Antibody Fv variants against an Imm33 domain-containing protein

Target, an immunity protein Imm33 domain-containing protein from Bacillota (possibly a single domain of it): MKTSSGLGGSVVSNNILKNIGDLKWCIKEEPVNDLDNGWRFLSDIDTEEFLANASNMSVCDWGTIIEIEPAIINIFDMPIGTDITLLSENNKKYFVYTDSGEKVVF

Starting Fv, heavy and light chains: VH: QITLKESGPTLVKPTQTLTLTCTFSGFSVDDGLIVASWIRQPPGKALEWLASIDYLDYTNNNPSLKSRLTVTKDTSKNQVVLTMTNMDPVDTATYYCARTNLDYSSKEDIFVWGQGTLVTVSS VL: DIQMTQSPSSLSTSVGDRVTITCRASQGIYKGVAWYQQKPGKAPKLLIYAASNLASGVASRFSGSGSGTDFTFTISSLQPEDVATYFCQQEYNPTGTFGQGTKLEIK

The predicted pose of the binder on its target:
């Protein structure tokens, strides 16, 4: 597992950090500074109103997010514009592209 | 061991501005995913959340008091400061600072409170 | 602003009894509630976070449940040292509002 300082920081919903909701959506956007890796992680319970308040989001290093949800270990290098959803079937987690439902293959 | 200590005046006259300082020990005020908060409790009454500042310096104020409250952080002194304007006798309360770790999976002390300081507002 | 309505306001019962305290949120907050114990002259102590998780070092007789708007805090068998005021707090958003408190006494 790589250290967080080598892979920058991601924006993550506080609902994920606080274990109130589960990591569900992963979106890679243009970095806003040199410490930002572009990844945004949203929970299954995040409403539009919740997400509009910056105080409901945090910046976390990659290692912290992997400890919470190991399923993201292979997504880092996906291109800017990636929009994927984490699903669970028979206790196995996998990603699909959010708009098409096509399974992400690594 | 993480501890927080409130300091400031114990007696304030009506209309004056209260300044309280929370000093962190055993933990840096800008380290990790933390939120520093101020909470008060009038004698014999419920806890009332006042304001917070997070590790990114975003602030939130209680909407009913927001124009009266300012919270700032001084990382060089490891402190968080509350300023509350136009004090009134109804603001007599014990004032607490608290630290929340936003990462609940860390298994460290998720919520740490200071001992509190009683502030009396009287002429 | 999320209001937390806590009941009962006071409760008097016997050692060994089961104690139940409830909080209702004015809007859905999922599991975003914490429960605190406060003894006179002391700062509050966290007992339960994220509705049902026991804080470190807290006795197993304390528990919490609920999701959405209705939350329950339970002491399975009341002990003399549990005399205190208990508060819920919403932790879903940063404004952190508290319930009114429940004063628990032993007969």
């Amino acid at each position: 597992m790589k250290t967080s300082s080598g892979l920058g920081g991601s924006v993550v919903s506080n609902n994920i950090l606080k274990n109130i909701g589960d990591l569900k959506w992963c979106i890679k956007e243009e970095p806003v500074n040199d410490l930002d890796n572009g990844w945004r992680f949203l929970s299954d319970i995040d409403t539009e109103e919740f997400l509009a308040n910056a105080s409901n989001m945090s910046v976390c290093d990659w290692g912290t997010i992997i400890e919470i949800e190991p399923a993201i270990i292979n997504i880092f290098d996906m291109p800017i514009g990636t929009d994927i959803t984490l699903l669970s079937e028979n206790n196995k987690k996998y990603f699909v592209y959010t708009d098409s439902g096509e399974k992400v293959v690594f | 061991q993480i501890t927080l200590k409130e300091s400031g005046p114990t007696l304030v006259k009506p209309t004056q501005t209260l300044t309280l300082t929370c000093t962190f020990s055993g933990f840096s005020v800008d380290d990790g995913l933390i939120v520093a908060s101020w909470i008060r409790q009038p004698p014999g009454k419920a806890l009332e959340w006042l304001a917070s500042i997070d590790y990114l310096d975003y602030t939130n104020n209680n909407p009913s008091l927001k124009s009266r409250l300012t919270v700032t952080k001084d990382t060089s002194k490891n402190q968080v400061v509350l300023t509350m304007t136009n004090m009134d006798p109804v603001d007599t309360a014990t004032y607490y600072c608290a630290r929340t770790n936003l990462d609940y999976s860390s298994k460290e002390d998720i919520f740490v409170w200071g001992q509190g300081t009683l502030v009396t507002v009287s002429s | 602003d999320i209001q937390m309505t806590q009941s009962p306001s006071s409760l008097s019962t016997s050692v060994g009894d089961r104690v139940t305290i409830t909080c209702r949120a004015s809007q859905g907050i999922y599991k975003g509630v914490a429960w605190y114990q406060q003894k006179p002259g002391k700062a509050p102590k966290l007992l339960i976070y994220a509705a049902s998780n026991l804080a470190s070092g807290v006795a197993s007789r304390f528990s919490g449940s609920g999701s959405g708007t209705d939350f329950t805090f339970t002491i399975s068998s009341l002990q003399p040292e549990d005399v205190a005021t208990y508060f819920c707090q919403q932790e879903y958003n940063p404004t952190g509002t508290f319930g009114q408190g429940t004063k628990l006494e032993i007969k």

The site included helical target residues Asn14 to Lys18, Phe50, Ala54 to Asn56 and Ile68, a strand from Ser58 to Cys60, and loop residues such as Asn19, Ile20 and Ile45. All structures and binding effects described here were computed, and none was measured. Numbering is sequential along each chain and follows no antibody scheme. Each round tested replacements on the reference, meaning the best design up to that point.

Round 1 tested heavy G32P in CDR-H1, where the glycine made no stable contact with the target. Predicted binding was improved, and the variant became the reference. Proline made no stable contact either, and heavy Leu33 stopped packing against target Leu17, so contacts did not explain the gain. Proline may have usefully stiffened the loop.

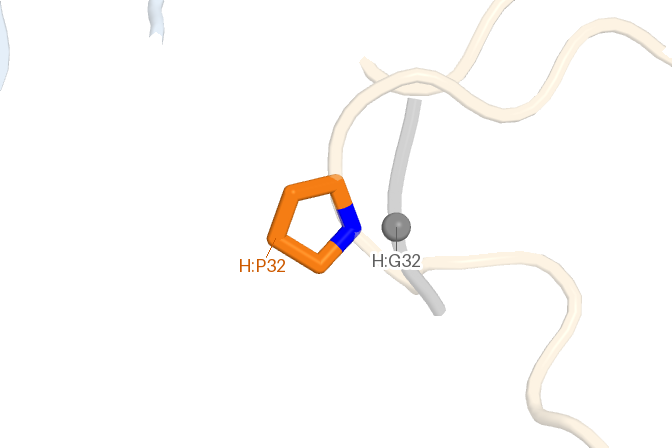
Heavy G32P, with no target residue near enough to draw; close-ups show old side chains in gray, new ones in orange and target residues in blue. These views use one predicted model apiece and draw its polar contacts as dashes; some don't hold up in repeat predictions, and the text doesn't count them.

Round 2 tried heavy L102I in CDR-H3, where leucine grazed target Asn14, Leu17, Lys18 and Ser58. Predicted binding was essentially unchanged, and leucine stayed. Isoleucine sat more snugly against Asn14, Leu17 and Lys18 of the target, but closer packing brought no evident benefit.

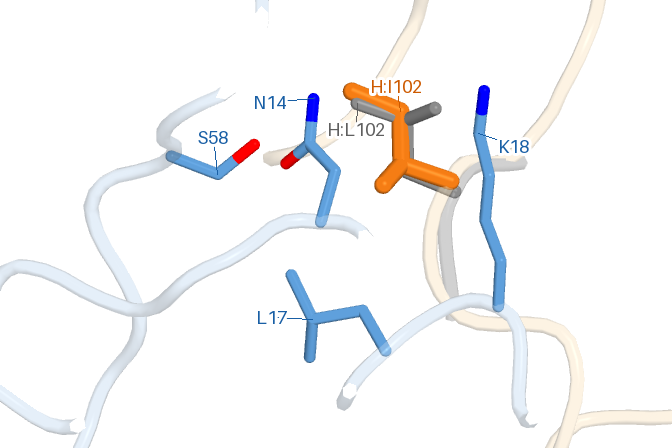
Heavy L102I with target Asn14, Leu17, Lys18 and Ser58.

Round 3 combined heavy S105Y in CDR-H3 with light E91I in CDR-L3. The serine had brushed target Leu17 and Ile68, while the glutamate's backbone hydrogen-bonded to target Lys18. The pair outperformed the reference in silico, and both were carried forward. Heavy Tyr105 lay against target Leu17, Asn19 and Ile68 and hydrogen-bonded to the asparagine, while light Ile91 kept the backbone bond. The ring's new contacts offered a plausible reason, though the two replacements were not separated.

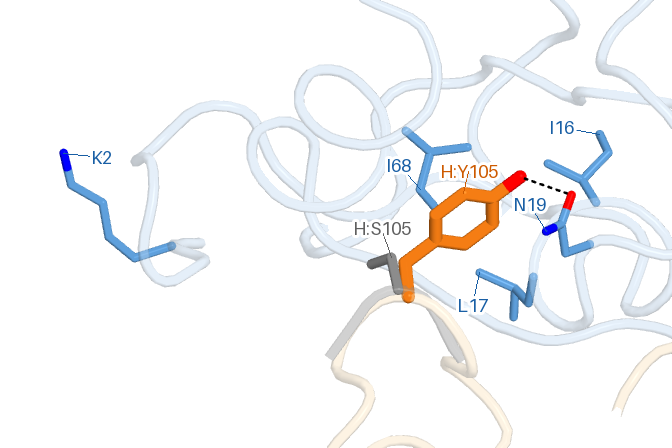
Heavy S105Y with target Ile16, Leu17, Asn19 and Ile68.

In round 4, heavy Y105T replaced that tyrosine on target Leu17, Asn19 and Ile68. The variant was predicted to bind more weakly and was dropped. Threonine only skimmed the leucine and isoleucine and made no bond to the asparagine, probably because it was too short. Light Ile91 gained contact with target Ile20, which did not compensate.

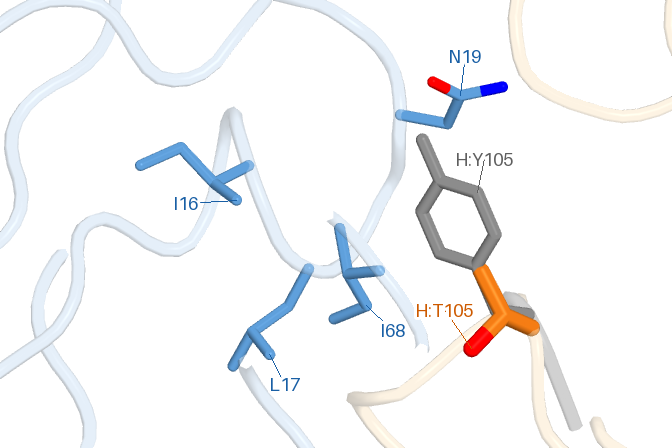
Heavy Y105T with target Ile16, Leu17, Asn19 and Ile68.

Round 5 made light Y30V in CDR-L1, where tyrosine rested on target Ile45. Predicted binding was reduced, so tyrosine remained. Valine contacted both target Ile20 and Ile45, while heavy Leu33 lost its packing on target Cys60. These shifts gave no clear explanation, although a broad ring may cover this loop surface better.

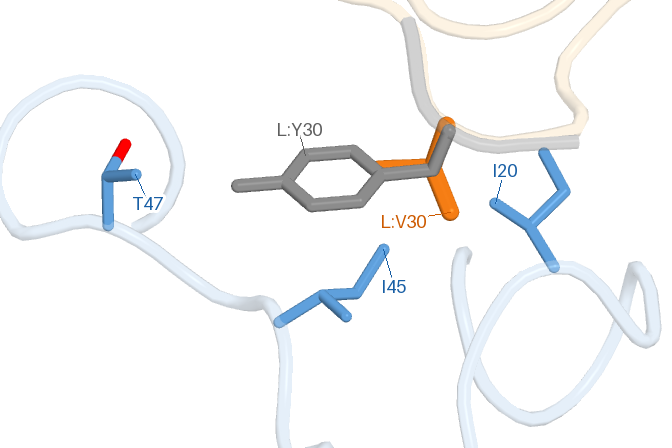
Light Y30V with target Ile20, Ile45 and Thr47.

Round 6 paired heavy Y55R in CDR-H2 with heavy Y104Q in CDR-H3. Heavy Tyr55 had hydrogen-bonded to the backbone of target Val59, and heavy Tyr104 had lain against target Lys18 while bonding backbone to backbone with target Leu17. By the model, the variant was far less likely to bind, and it was discarded. Arginine found no stable contact, whereas glutamine kept those of its predecessor. Heavy Asn60 lost its bond to target Ser55 and light Tyr92 left target Phe50, although heavy Tyr58 and Leu102 gained some packing. The loss could not be assigned to either replacement alone.

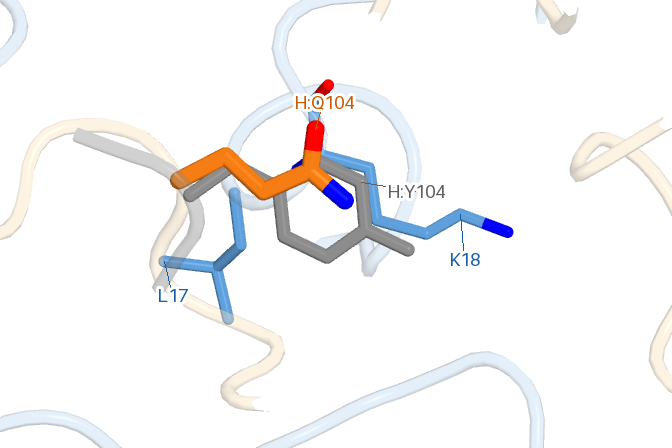
Heavy Y104Q with target Leu17 and Lys18.

Round 7 tested heavy Y104W by itself, at the same tyrosine beside target Leu17 and Lys18. It underperformed badly in silico and was not kept. Tryptophan preserved the backbone bond and the lysine packing, and light Ile91 gained contact with target Ile20, so the contacts did not account for the result. The larger ring may have fitted poorly.

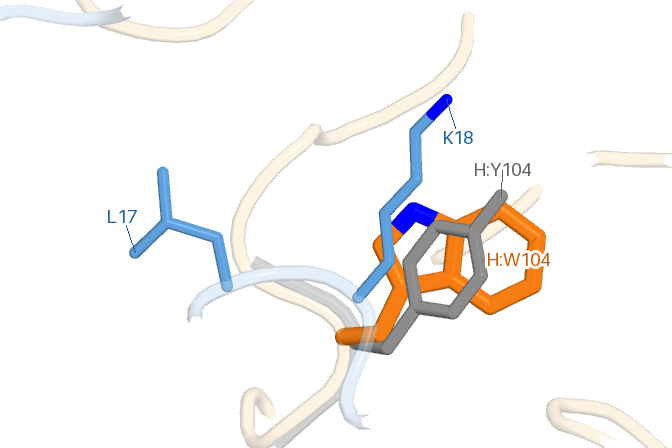
Heavy Y104W with target Leu17 and Lys18.

In round 8, light Y92F removed the hydroxyl from a CDR-L3 tyrosine that sat against target Phe50. Predicted binding was sharply reduced, and the reference stood. The variant could not be placed on the target reliably, leaving its contacts unknown. The hydroxyl may have served a polar role, but no hydrogen bond from it to the target had been identified.

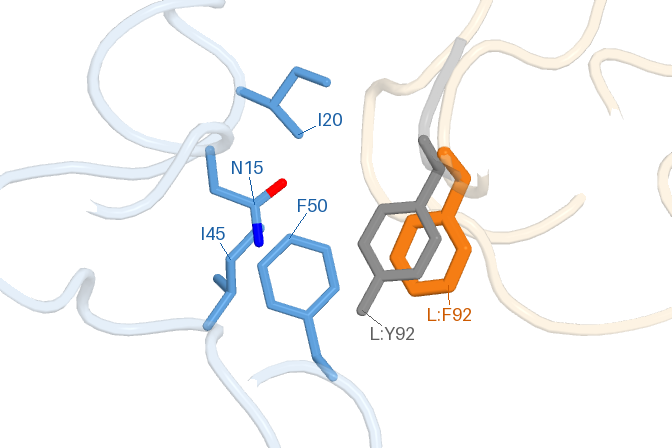
Light Y92F, overlaid on the earlier design's pose, with target Asn15, Ile20, Ile45 and Phe50.

Round 9 tried heavy Y105D at the tyrosine spanning target Leu17, Asn19 and Ile68. The replacement was expected to hurt binding and was set aside. Aspartate still hydrogen-bonded to the asparagine but lost the ring's packing, while light Ile91 again met target Ile20. The hydrogen bond alone was apparently not enough on this partly hydrophobic patch.

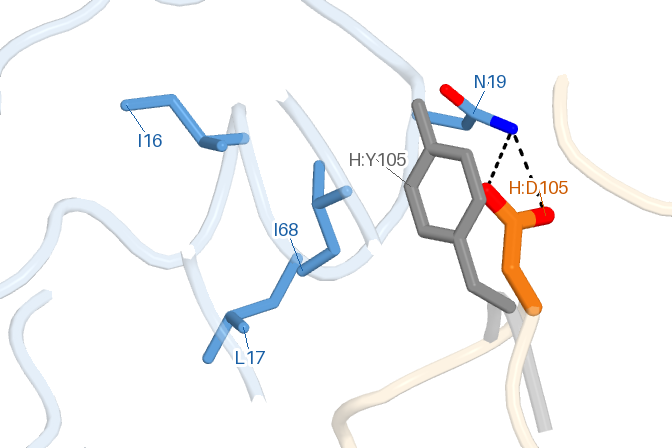
Heavy Y105D with target Ile16, Leu17, Asn19 and Ile68.

Round 10 made heavy T100E in CDR-H3, where threonine had no lasting contact with the target. The variant was predicted to bind much more tightly and became the reference. Glutamate formed a salt bridge with target Lys18. Its extra reach and negative charge likely drove the gain, which came even though heavy Leu33 loosened from target Cys60.

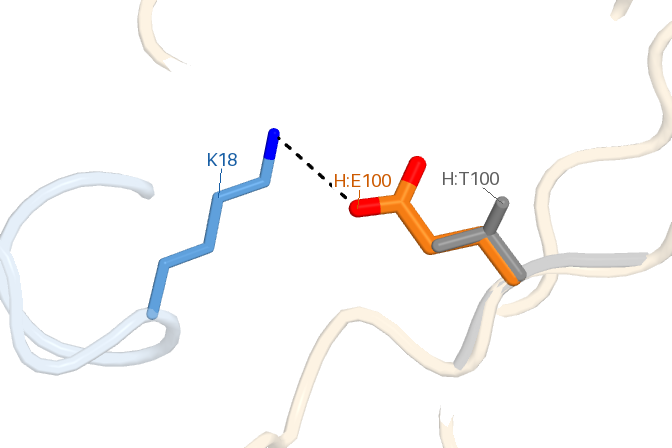
Heavy T100E with target Lys18.

Round 11 tested light P94K in CDR-L3, where proline lightly touched target Asn53, Ser55 and Asn56. Predicted binding was greatly reduced, and proline was retained. Lysine packed against target Ser55, and heavy Asn60 lost its hydrogen bond to that serine. The long side chain may have disturbed the bond, or the loop may have needed proline's rigidity.

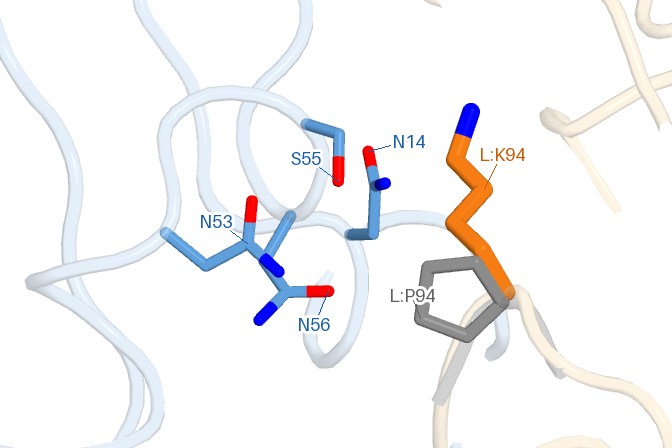
Light P94K with target Asn14, Asn53, Ser55 and Asn56.

In round 12, heavy Y55E replaced the tyrosine bonded to the backbone of target Val59. The variant roughly matched the reference in silico and was not adopted. Glutamate only grazed the valine, and light Pro94 settled against target Asn56. The tyrosine's bond therefore seemed dispensable, or its loss was offset.

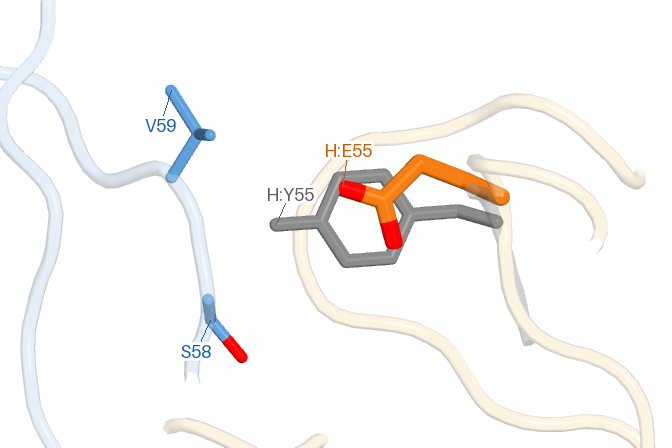
Heavy Y55E with target Ser58 and Val59.

Round 13 tried light K31L in CDR-L1, where lysine lay against target Ile20. Predicted binding was about the same, so lysine stayed. Leucine made the same contact, suggesting that an aliphatic stretch was sufficient and the charge mattered little.

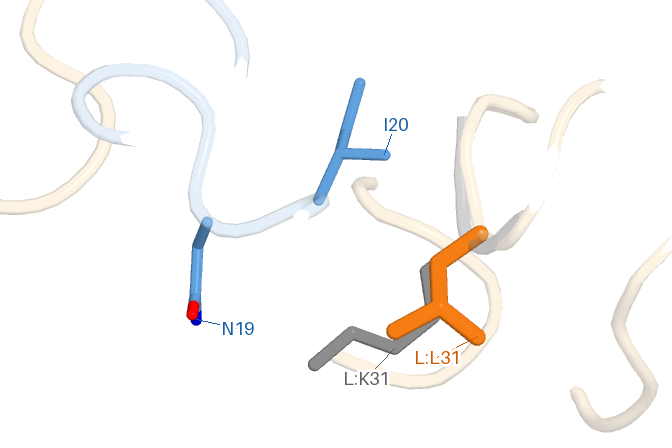
Light K31L with target Asn19 and Ile20.

Round 14 combined heavy L102Y with heavy Y104W. The leucine had loosely bordered target Asn14, Leu17, Lys18 and Ser58, and the tyrosine had engaged target Leu17 and Lys18. The pair was predicted to bind far more weakly and was rejected. Heavy Tyr102 packed against target Asn14 and Lys18, heavy Trp104 kept the existing contacts, and light Ile91 reached target Ile20. Given round 7, tryptophan was the likelier cause, and the new tyrosine did not rescue it.

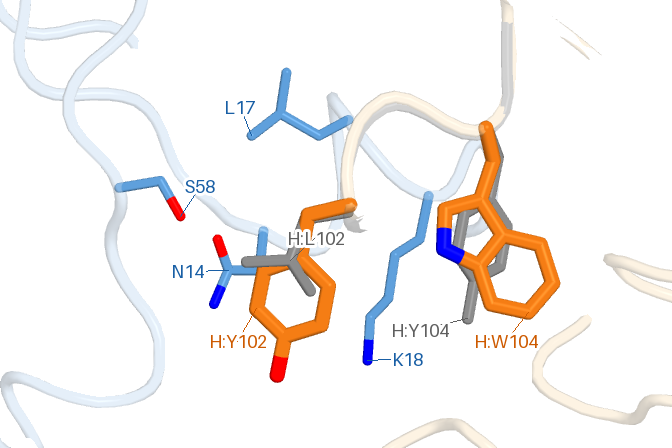
Heavy L102Y and Y104W with target Asn14, Leu17, Lys18 and Ser58.

Round 15 made heavy Y105L, again at the tyrosine covering target Leu17, Asn19 and Ile68. The model rated it less likely to bind, and tyrosine was kept. Leucine contacted target Glu67 and Ile68 but gave up target Leu17 and Asn19, while light Ile91 picked up target Ile20. Hydrophobic bulk alone seemed a poor substitute for a ring with a polar tip.

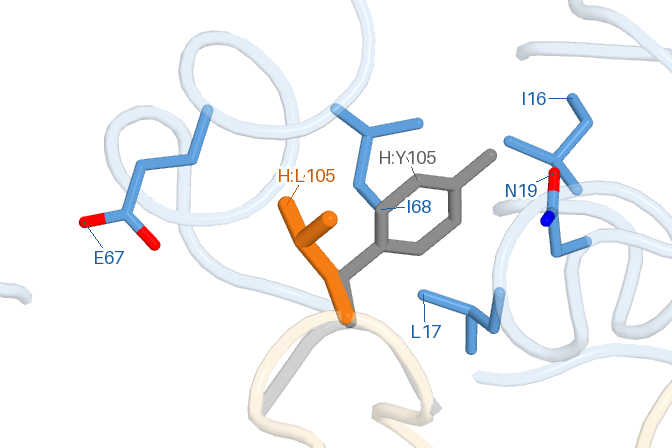
Heavy Y105L with target Leu17, Asn19, Glu67 and Ile68.

Round 16 paired heavy L33G in CDR-H1 with heavy L56F in CDR-H2. Heavy Leu33 had made glancing contact with target Leu17 and Ser58 to Cys60, and heavy Leu56 with target Val59. Together they were expected to hurt binding severely, and neither was kept. Glycine had no stable contact, phenylalanine lay on target Ser58 and Val59, and heavy Tyr55 lost its bond to that valine. A cavity, a looser loop or crowding by the ring could each have contributed.

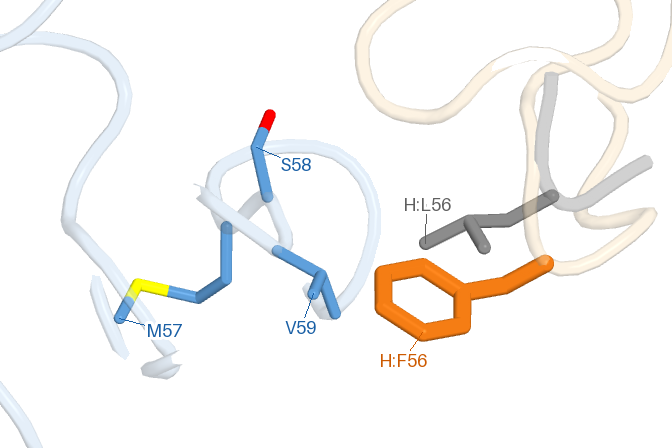
Heavy L56F with target Met57, Ser58 and Val59.

The best design overall was the reference from round 10, carrying heavy G32P, T100E and S105Y and light E91I. It was predicted to bind far more tightly than the start, and its interface was modelled with confidence.

Final Fv: VH: QITLKESGPTLVKPTQTLTLTCTFSGFSVDDPLIVASWIRQPPGKALEWLASIDYLDYTNNNPSLKSRLTVTKDTSKNQVVLTMTNMDPVDTATYYCARENLDYYSKEDIFVWGQGTLVTVSS VL: DIQMTQSPSSLSTSVGDRVTITCRASQGIYKGVAWYQQKPGKAPKLLIYAASNLASGVASRFSGSGSGTDFTFTISSLQPEDVATYFCQQIYNPTGTFGQGTKLEIK

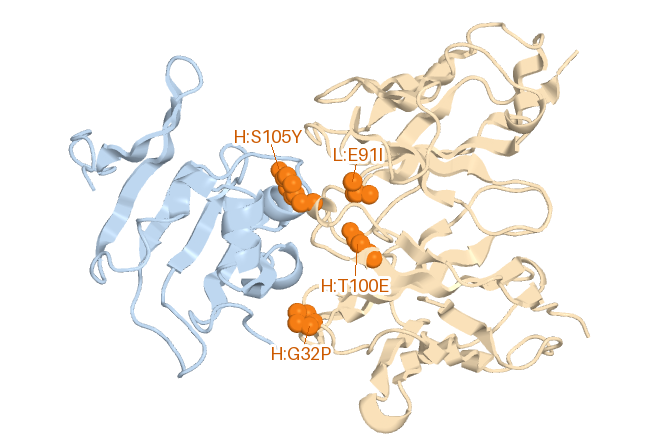
The final complex, with the target in pale blue, the binder in pale orange and side chains that differ from the start as orange spheres.

The predictions favored a binder centered on target Leu17, Lys18 and Asn19. The lysine was best served by a glutamate at heavy 100 for a salt bridge, a tyrosine at heavy 104 alongside it, and a backbone hydrogen bond from light 91. Heavy 105 did best as tyrosine, which covered target Leu17 and Ile68 while bonding to target Asn19, a combination that threonine, aspartate and leucine could not supply. Around this core, the predictions preferred light Tyr30 on target Ile45, light Tyr92 with its hydroxyl intact on target Phe50, and prolines at heavy 32 and light 94.

Isoleucine at heavy 102, glutamate at heavy 55 and leucine at light 31 were tolerated without predicted gain. The model argued most strongly against tryptophan at heavy 104, phenylalanine at light 92 and lysine at light 94, and against the heavy-chain pairs Y55R with Y104Q and L33G with L56F. Both variants that lost the bond from heavy Asn60 to target Ser55 fared much worse in silico, so that bond also looked worth preserving.